# Side Chain by Side Chain: A Minibinder on a Response Regulator

## The starting design and how it sits

The target is a response regulator from *Asticcacaulis* sp., possibly one domain of it, a member of the family that receives signals in bacterial two-component systems. The binder is a helical minibinder of 69 residues. All the structures here are computed models, and each verdict on binding is a prediction drawn from them, not a measurement.

Target sequence: MQSPETNKSREVTRAGTLRVLIVDDDASCANGLAEAIEEAGAATKVCLHAAGALTAMRVFRPDLILLDLEMPDLSGFDIASTIRTMMWMNSTKLIAISGHNDEAARRSSAKAGFDLHLSKPIKLSLLEDILDLSRAMTNGTRPVVA

Starting design: MLSEKEMIEKLEELAKEFDKVDKKSEEAKELFVEAFDLFLKHTKDHGLSEENQEKGIKILADMLKKSKN

The predicted pose of the binder on its target:
């Protein structure tokens, strides 16, 4: 007995695989990150333009988003603001990535609702640690606060 | 309000306490959750320097790895 919805659902639910959306207009950087994340056992989707990112969020339903702050057509801050108005995404972790790492940039990303701000290039060991922590949160390691 | 340095020092204290308890105990779970919530709350309230973000993430990840063994 087969159901059309079962085919899609089973791929999404395989073994608690972490889903990571990467939004970065630099294809080389975005694909490099995706490769590293997939080697660490997570599923990825890449968006090279801000315009498609919201649709990808609805379809892919990421647990974690790595979002470039410096894109030509729409800033990462505007995208983050929009995400945070979506109550159904309030559990999704949002990480800013940027070539700039001064205190003003970090303060701005915190105000926009980013959970972390990382500079490029992202260290592999740091990325692996972030993925491990994100999996623990997805598997219910974090307590439910009343 | 804790400074970035004070927050890191508190995480280190929680990790030391975590090392002393059975990793499958409720006490270990409570210590990990306390450390995790402290880090995330501080990051959202203040925005951490890159160095202190890396330190905090490493402390938490090391605690998690120890609980898997």
């Amino acid at each position: 007995m087969q159901s059309p919805e079962t085919n899609k659902s089973r791929e999404v639910t395989r073994a608690g695989t972490l889903r990571v959306l990467i939004v970065d207009d630099d294809a080389s950087c975005a694909n490099g990150l995706a490769e590293a994340i997939e080697e660490a056992g997570a599923a990825t989707k890449v968006c090279l333009h801000a315009a498609g990112a919201l649709t990808a969020m609805r379809v892919f339903r990421p647990d974690l988003i790595l979002l470039d702050l410096e894109m030509p057509d729409l800033s990462g801050f505007d995208i983050a603001s929009t995400i945070r108005t979506m109550m159904w995404m309030n559990s999704t972790k949002l990480i800013a990535i940027s070539g700039h790492n001064d205190e003003a940039a970090r303060r701005s990303s915190a105000k926009a609702g980013f959970d972390l701000h990382l500079s490029k290039p992202i260290k592999l060991s740091l990325l692996e640690d972030i993925l491990d922590l994100s999996r623990a949160m997805t598997n219910g390691t974090r307590p439910v606060v009343a | 309000m804790l400074s970035e340095k004070e927050m890191i020092e508190k995480l280190e204290e929680l990790a030391k306490e975590f090392d002393k308890v059975d990793k499958k105990s409720e006490e270990a779970k409570e210590l990990f959750v306390e450390a995790f919530d402290l880090f995330l709350k501080h990051t959202k309230d203040h925005g951490l320097s890159e160095e202190n973000q890396e330190k905090g993430i490493k402390i938490l990840a090391d605690m998690l790895k120890k609980s898997k063994n």

The binder lays its second and third helices on the target. From helix 2, binder Phe32, Phe36 and Phe39 rest against target Leu133, Met137 and Leu116, while Lys44 forms a salt bridge with target Asp115. In the loop that follows, the backbone of Leu48 hydrogen-bonds to target Arg106.

Helix 3 supplies the rest. Binder Glu50 hydrogen-bonds to target Ser119, and Gln53 touches Leu116 and reaches the backbone of His117. Glu54 pairs with Lys123, and Lys65 with Asp129. Between them, Ile57, Leu60, Ala61 and Leu64 lie along the target helix that runs from Leu126 to Met137.

## Leu48→Ala + Gln53→Tyr + Glu54→Asp

The interaction between the target and the Leu48→Ala + Gln53→Tyr + Glu54→Asp variant is predicted to suffer badly, so the starting design remains the best so far. Gln53 loses a side chain that both touches target Leu116 and hydrogen-bonds to the backbone of His117. Glu54 pairs with target Lys123 and lies against Leu126; aspartate keeps the charge but is shorter, which may weaken that reach. The model settles on no reliable arrangement for the new residues, so the mutations cannot be judged separately.

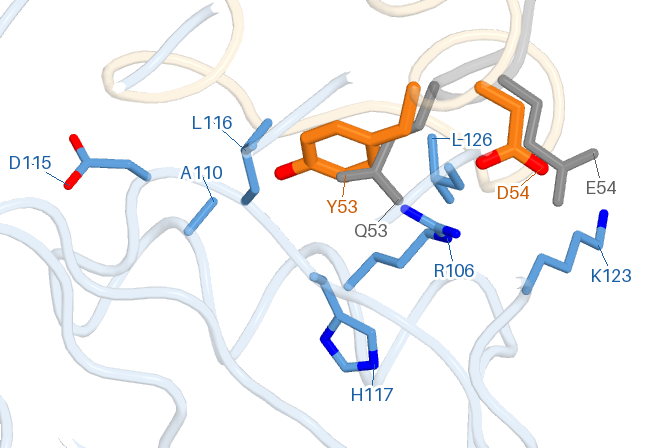
Gln53→Tyr and Glu54→Asp in the binder, old side chains gray and new ones orange, near target residues Leu116, His117, Lys123 and Leu126 in blue. Each close-up shows one of several predicted models, with close polar atoms joined by dashes; the text follows the consensus of the predictions, so the two can differ.

## Phe32→Met + Phe39→Ser + Ser49→Ala

The grip of the Phe32→Met + Phe39→Ser + Ser49→Ala variant on the target is predicted to be looser than before, and the starting design stays in place. Binder Phe32 and Phe39 rest against target Leu133 and Leu116, whereas Ser49 only grazes Arg106. Serine is small and polar, so it probably serves poorly beside Leu116. The new contacts are not modeled with confidence, and the share of each mutation is unknown.

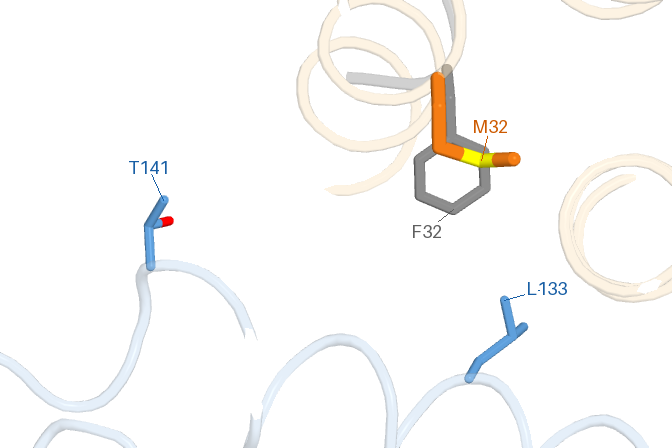
Phe32→Met in the binder, near target residues Leu133 and Thr141.

## Phe32→Leu + Thr43→Val + Gln53→Phe + Ala61→Arg

With Phe32→Leu + Thr43→Val + Gln53→Phe + Ala61→Arg in place, the target is engaged much worse than by the best design so far, according to the prediction. The starting design is kept. Ala61 is a small residue lying against target Asp129, and Gln53 again gives up its hydrogen bond to the His117 backbone. Arginine's charge could in principle suit Asp129, so its bulk may be the difficulty, but without a dependable pose this stays a guess.

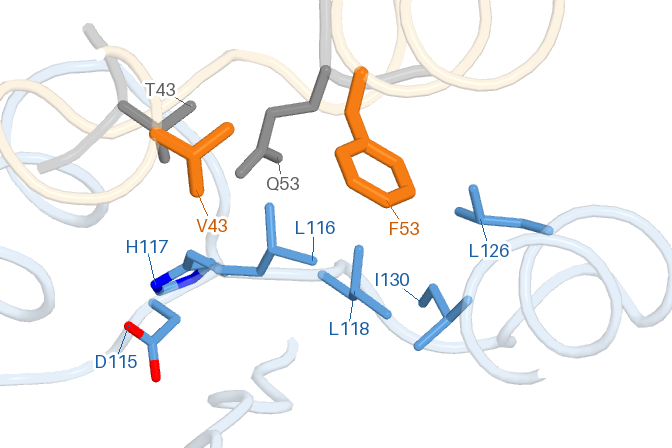
Thr43→Val and Gln53→Phe in the binder, near target residues Asp115, Leu116, His117 and Leu118.

## Leu40→Phe + His46→Ile + Lys65→Arg

Binding strength for the Leu40→Phe + His46→Ile + Lys65→Arg variant seems much higher than for the best design so far, as predicted, and all three mutations are carried forward. Leu40, on helix 2, has no steady partner; Phe40 lies against target Lys93, Asp115 and Leu116. On helix 3, Arg65 keeps the salt bridge to Asp129 and adds one to Asp132. Ile46 merely grazes Arg107. The larger aromatic surface and the wider charge pairing both plausibly help, though the trial does not separate them.

Two neighbors also gain: the side chains of Thr43 and Glu50 now hydrogen-bond to the backbones of target Asp115 and Ser119.

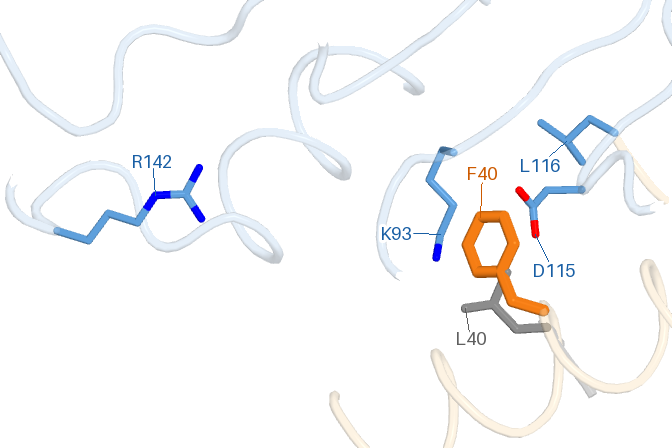
Leu40→Phe in the binder, near target residues Lys93, Asp115 and Leu116.

## Ser49→Asp + Ile57→Asn + Ala61→Lys + Leu64→Asn

Looking at Ser49→Asp + Ile57→Asn + Ala61→Lys + Leu64→Asn, the predicted binding verdict is strongly unfavorable, and the Phe40 design remains the best so far. Ile57 sits among target Leu116, Leu126, Asp129 and Leu133, and Leu64 touches Asp132, Leu133 and Ala136. Asparagine at both positions puts polar groups where greasy side chains had been, a likely cost. The new pose is unreliable, so no single mutation can be blamed.

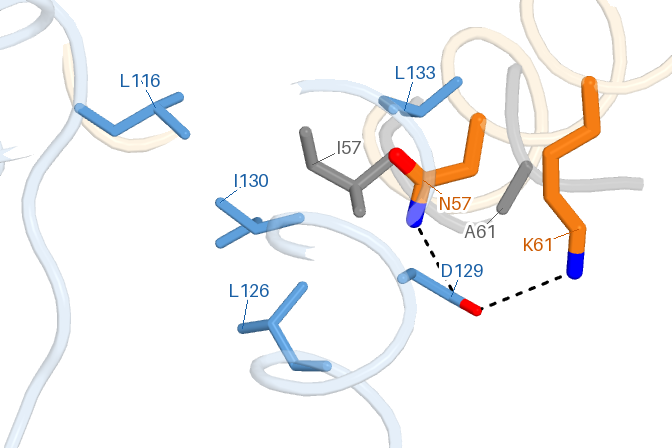
Ile57→Asn and Ala61→Lys in the binder, near target residues Leu116, Leu126, Asp129 and Leu133.

## Ile57→Val + Ala61→Lys + Arg65→Lys

The interaction between the target and the Ile57→Val + Ala61→Lys + Arg65→Lys variant is predicted to suffer badly, and the best design so far is unchanged. Here the model does show the contacts. Lys61 forms salt bridges with target Asp129 and Asp132, but Lys65 loses its hold on the same two residues. The positive charge may thus have moved rather than increased. Val57 no longer touches Leu116 or Leu133, and Glu50 drops its bond to the Ser119 backbone.

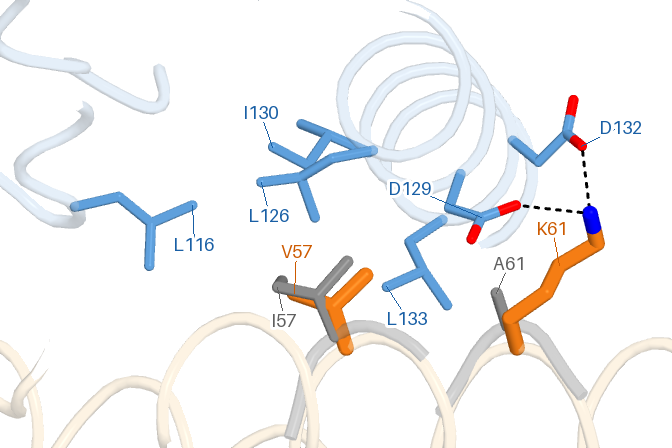
Ile57→Val and Ala61→Lys in the binder, near target residues Leu126, Asp129, Ile130 and Asp132.

## Phe32→Tyr + Glu50→Met + Leu60→Arg

The grip of the Phe32→Tyr + Glu50→Met + Leu60→Arg variant on the target is predicted to be far looser than before, so nothing is carried forward. Glu50, at the start of helix 3, hydrogen-bonds to target Asn101 and Ser119. Met50 still touches Asn101 but cannot replace those bonds with its nonpolar side chain, a probable loss. Tyr32 shifts from Leu133 to Pro143, while Arg60 stays against Leu133. Phe40 also leaves Asp115 and Leu116 for Met137.

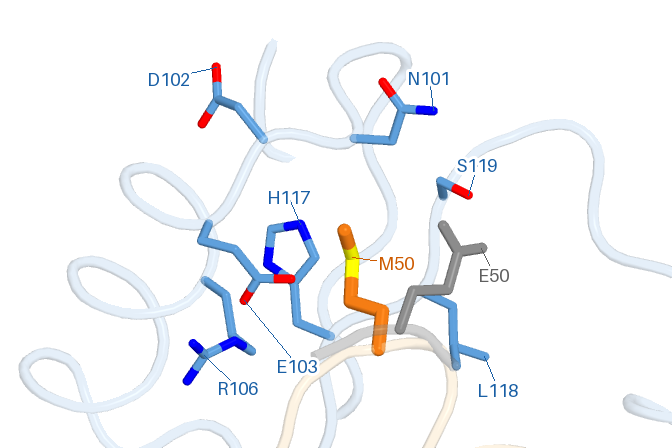
Glu50→Met in the binder, near target residues Asn101, His117 and Ser119.

## Glu54→Pro + Leu60→Arg + Ala61→Asn

With Glu54→Pro + Leu60→Arg + Ala61→Asn in place, the target is predicted to be engaged much worse than by the best design so far, which stands. Glu54 pairs with target Lys123, a role uncharged proline cannot fill; proline also tends to disrupt helices, and this position lies within helix 3. Leu60 and Ala61 rest against Leu133 and Asp129. The variant has no trustworthy pose, and the three effects remain entangled.

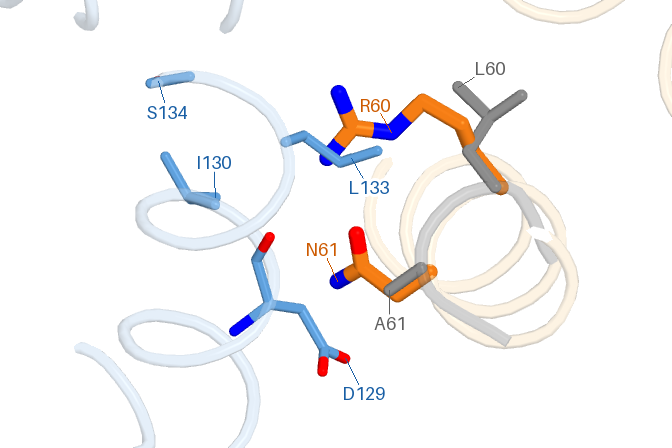
Leu60→Arg and Ala61→Asn in the binder, with the variant laid onto the earlier design's pose, near target residues Asp129 and Leu133.

## His42→Asn + Ile46→Asn + Leu60→Ala + Arg65→Lys

Binding strength for the His42→Asn + Ile46→Asn + Leu60→Ala + Arg65→Lys variant seems lower than for the best design so far, by prediction, and that design is retained. Lys65 keeps the salt bridge to target Asp129 but loses the one to Asp132. Ala60 still touches Leu133, though with less surface, which may contribute. Residue 42 has no steady contact before or after, and residue 46 only brushes Arg107 either way. A new backbone hydrogen bond from Gly47 to Arg106 does not rescue the prediction.

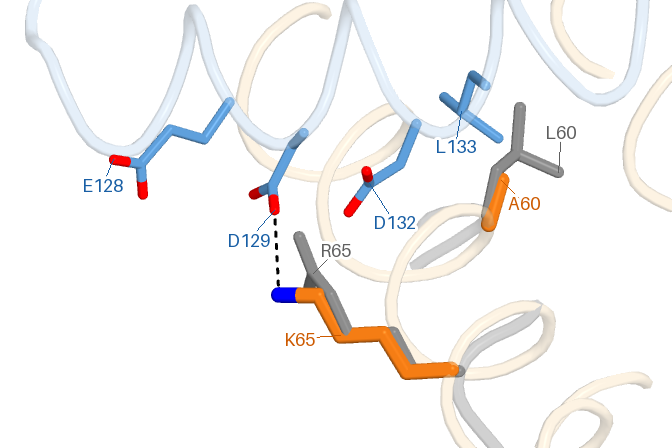
Leu60→Ala and Arg65→Lys in the binder, near target residues Asp129, Asp132 and Leu133.

## Phe32→His + Ile46→Tyr + Lys58→Leu + Arg65→Lys

Looking at Phe32→His + Ile46→Tyr + Lys58→Leu + Arg65→Lys, the predicted binding verdict is strongly unfavorable, and the best design so far stays put. His32 loses the contact with target Leu133, and Lys65 again pairs with Asp129 alone. Tyr46 and Leu58 make only slight contacts. Phe40 moves off Lys93 and Asp115, and Thr43 gives up its bond to the Asp115 backbone. Histidine's greater polarity may suit Leu133 poorly, but several changes coincide.

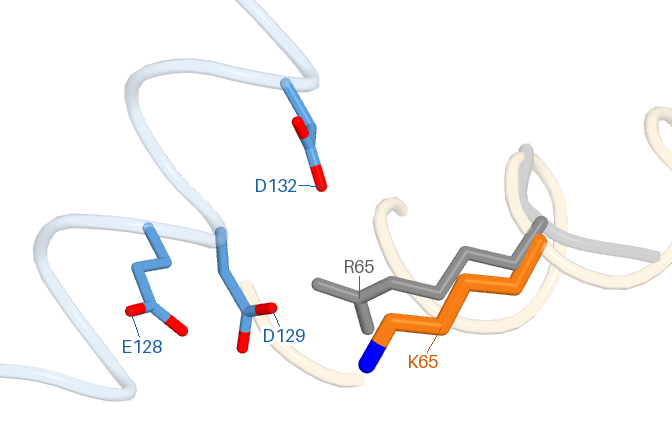
Arg65→Lys in the binder, near target residues Asp129 and Asp132.

## Phe36→Ile + Lys44→Leu + Leu48→Ile + Ile57→Met

The interaction between the target and the Phe36→Ile + Lys44→Leu + Leu48→Ile + Ile57→Met variant is predicted to suffer badly, leaving the best design so far as it was. Ile36 keeps target Met137 but loses Lys93, perhaps because it is smaller than phenylalanine. Leu44 removes a positive charge near Arg84 and touches Asp115. Ile48 loses its backbone hydrogen bond to Arg106, and Met57 gives up Leu116 and Asp129 while gaining Ile130.

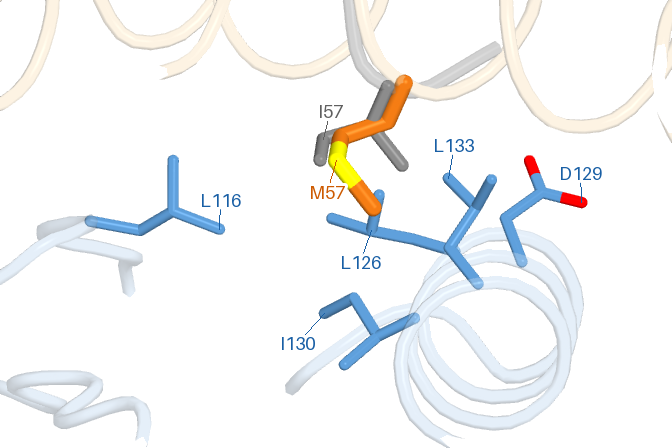
Ile57→Met in the binder, near target residues Leu116, Leu126, Asp129, Ile130 and Leu133.

## Phe32→Asp + Lys44→Trp

The grip of the Phe32→Asp + Lys44→Trp variant on the target is predicted to be looser than before, and neither mutation is kept. Asp32 has no steady contact; a charged side chain is a poor match for target Leu133, which may explain part of the loss. Trp44 lies against Gly113 and removes the like charge near Arg84, yet Phe40 lets go of Lys93 and Leu116.

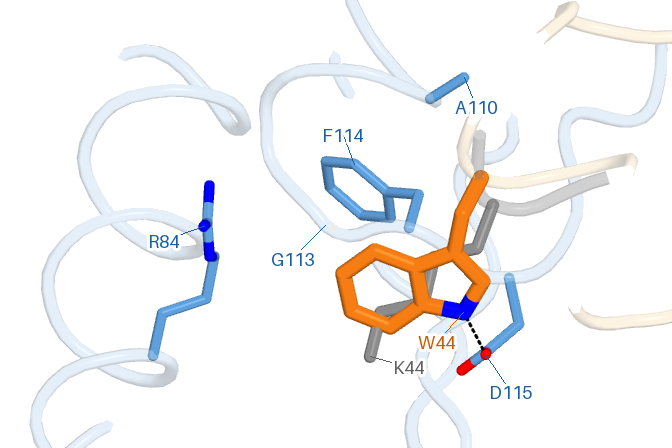
Lys44→Trp in the binder, near target residues Arg84, Gly113 and Asp115.

## Phe32→Val + Leu48→Phe + Glu50→Asp + Ile57→Val

With Phe32→Val + Leu48→Phe + Glu50→Asp + Ile57→Val in place, the target is predicted to be engaged about as well as by the best design so far, which is therefore kept. Val57 holds all four of isoleucine's contacts, and Asp50 still hydrogen-bonds to target Asn101 and Ser119. Phe48 keeps its backbone bond to Arg106 and adds Leu116. Val32 trades Leu133 for Val145, while Phe40 loses Lys93 and Thr43 its bond to the Asp115 backbone. Gains and losses may simply offset one another.

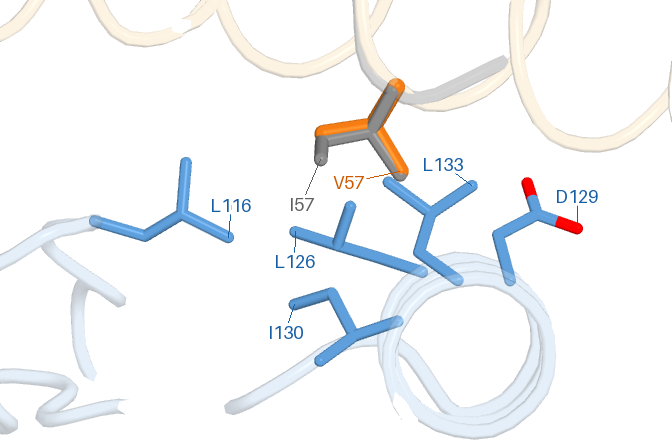
Ile57→Val in the binder, near target residues Leu116, Leu126, Asp129 and Leu133.

## Phe36→Tyr + Thr43→Asn

Binding strength for the Phe36→Tyr + Thr43→Asn variant seems higher than for the best design so far, as predicted, and both mutations are carried forward. Tyr36 stays against target Met137 and now hydrogen-bonds to Lys93. Asn43 preserves threonine's bond to the Asp115 backbone, and the Gly47 backbone gains one to Arg106. Tyrosine plausibly helps by keeping the aromatic ring and adding a polar group, though the pair was tested together.

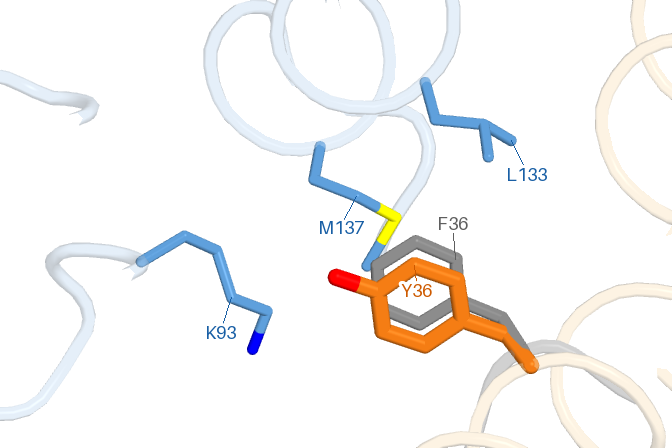
Phe36→Tyr in the binder, near target residues Lys93 and Met137.

## Val33→Ile + His42→Val + Glu50→Gln + Gln53→Ile

Looking at Val33→Ile + His42→Val + Glu50→Gln + Gln53→Ile, the predicted binding verdict is favorable, and the variant becomes the best design so far. Gln50 retains the hydrogen bonds to target Asn101 and Ser119 without a charge. Ile53 gives up the bond to the His117 backbone but touches both Leu116 and Leu118, where its greasy side chain is a likely fit. Ile33 just grazes Thr141, and Val42 has no steady contact. Lys44 loses its salt bridge to Asp115, along with its closeness to Arg84, so that bridge does not appear indispensable.

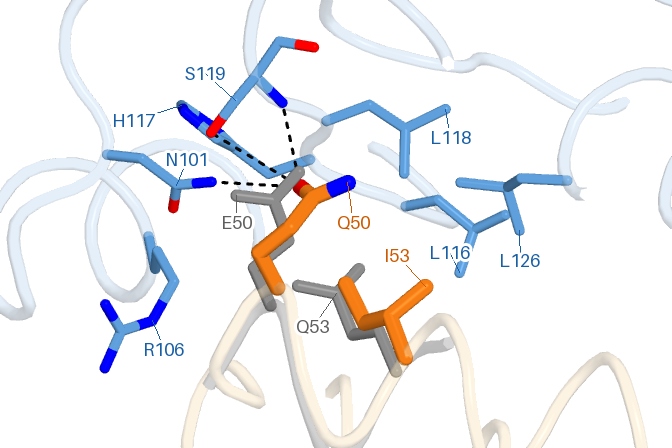
Glu50→Gln and Gln53→Ile in the binder, near target residues Asn101, Leu116, Leu118 and Ser119.

## Phe40→Ile + Ile46→His + Gln50→Glu + Ile53→Gln

The interaction between the target and the Phe40→Ile + Ile46→His + Gln50→Glu + Ile53→Gln variant is predicted to suffer badly, and the previous design remains the best. Ile40 loses target Asp115 and Leu116, probably for want of phenylalanine's size. Glu50 keeps Ser119 but not Asn101. Gln53 recovers its bond to the His117 backbone but loses Leu118. His46 still only skims Arg107. The result cannot be assigned to one position.

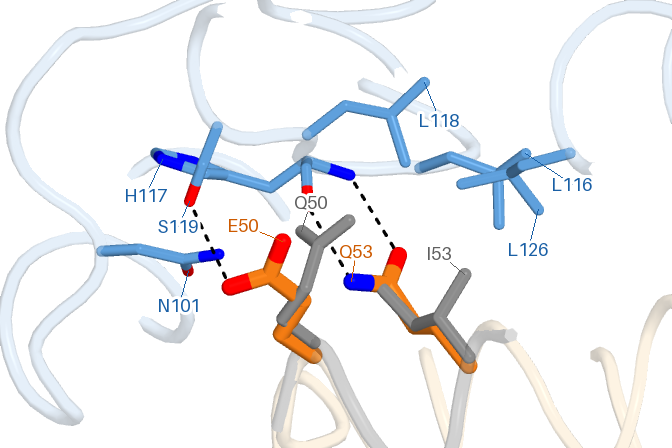
Gln50→Glu and Ile53→Gln in the binder, near target residues Asn101, Leu116, His117, Leu118 and Ser119.

## The final design

The best design overall is the one that adds Val33→Ile + His42→Val + Glu50→Gln + Gln53→Ile to the earlier gains. Its binding is predicted to be far stronger than that of the starting design, and its interface is modeled with confidence.

Final design: MLSEKEMIEKLEELAKEFDKVDKKSEEAKELFIEAYDLFFKVNKDIGLSQENIEKGIKILADMLRKSKN

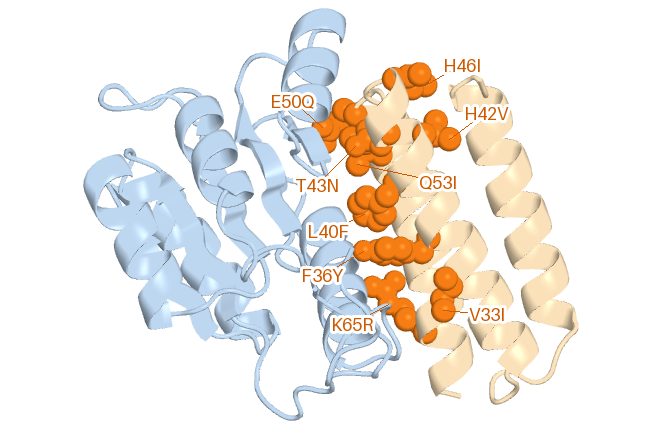
The whole final complex, with the target in pale blue, the binder in pale orange, and the side chains that differ from the start shown as orange spheres.

## What this target wants from a binder

The predictions favor a greasy helix 3 framed by polar contacts. Binder positions 57, 60 and 64 face the target helix around Leu126, Leu133 and Ala136, and call for nonpolar side chains. Isoleucine is the safest choice at 57, since valine appears in both a poor variant and a neutral one. Leucine is preferred at 60 and 64. Position 61, beside Asp129, seems to want something small: arginine, lysine and asparagine all appear in much weaker variants, even where lysine forms salt bridges.

Position 65 favors arginine, which can pair with both Asp129 and Asp132; lysine appears only in weaker variants after that change. Position 54 favors glutamate opposite Lys123. At 50, glutamine is the best supported for Asn101 and Ser119, and methionine is best avoided. At 53, isoleucine suits Leu116 and Leu118, whereas tyrosine and phenylalanine accompany large losses.

On helix 2, the predictions favor phenylalanine at 40 near Asp115 and Leu116, tyrosine at 36 against Met137, and asparagine at 43 for the Asp115 backbone. Phenylalanine remains the choice at 32 and 39, although valine at 32 occurs in a neutral variant. Most of these mutations were tested in company, so each preference is a lead for single-mutation tests, not a settled rule.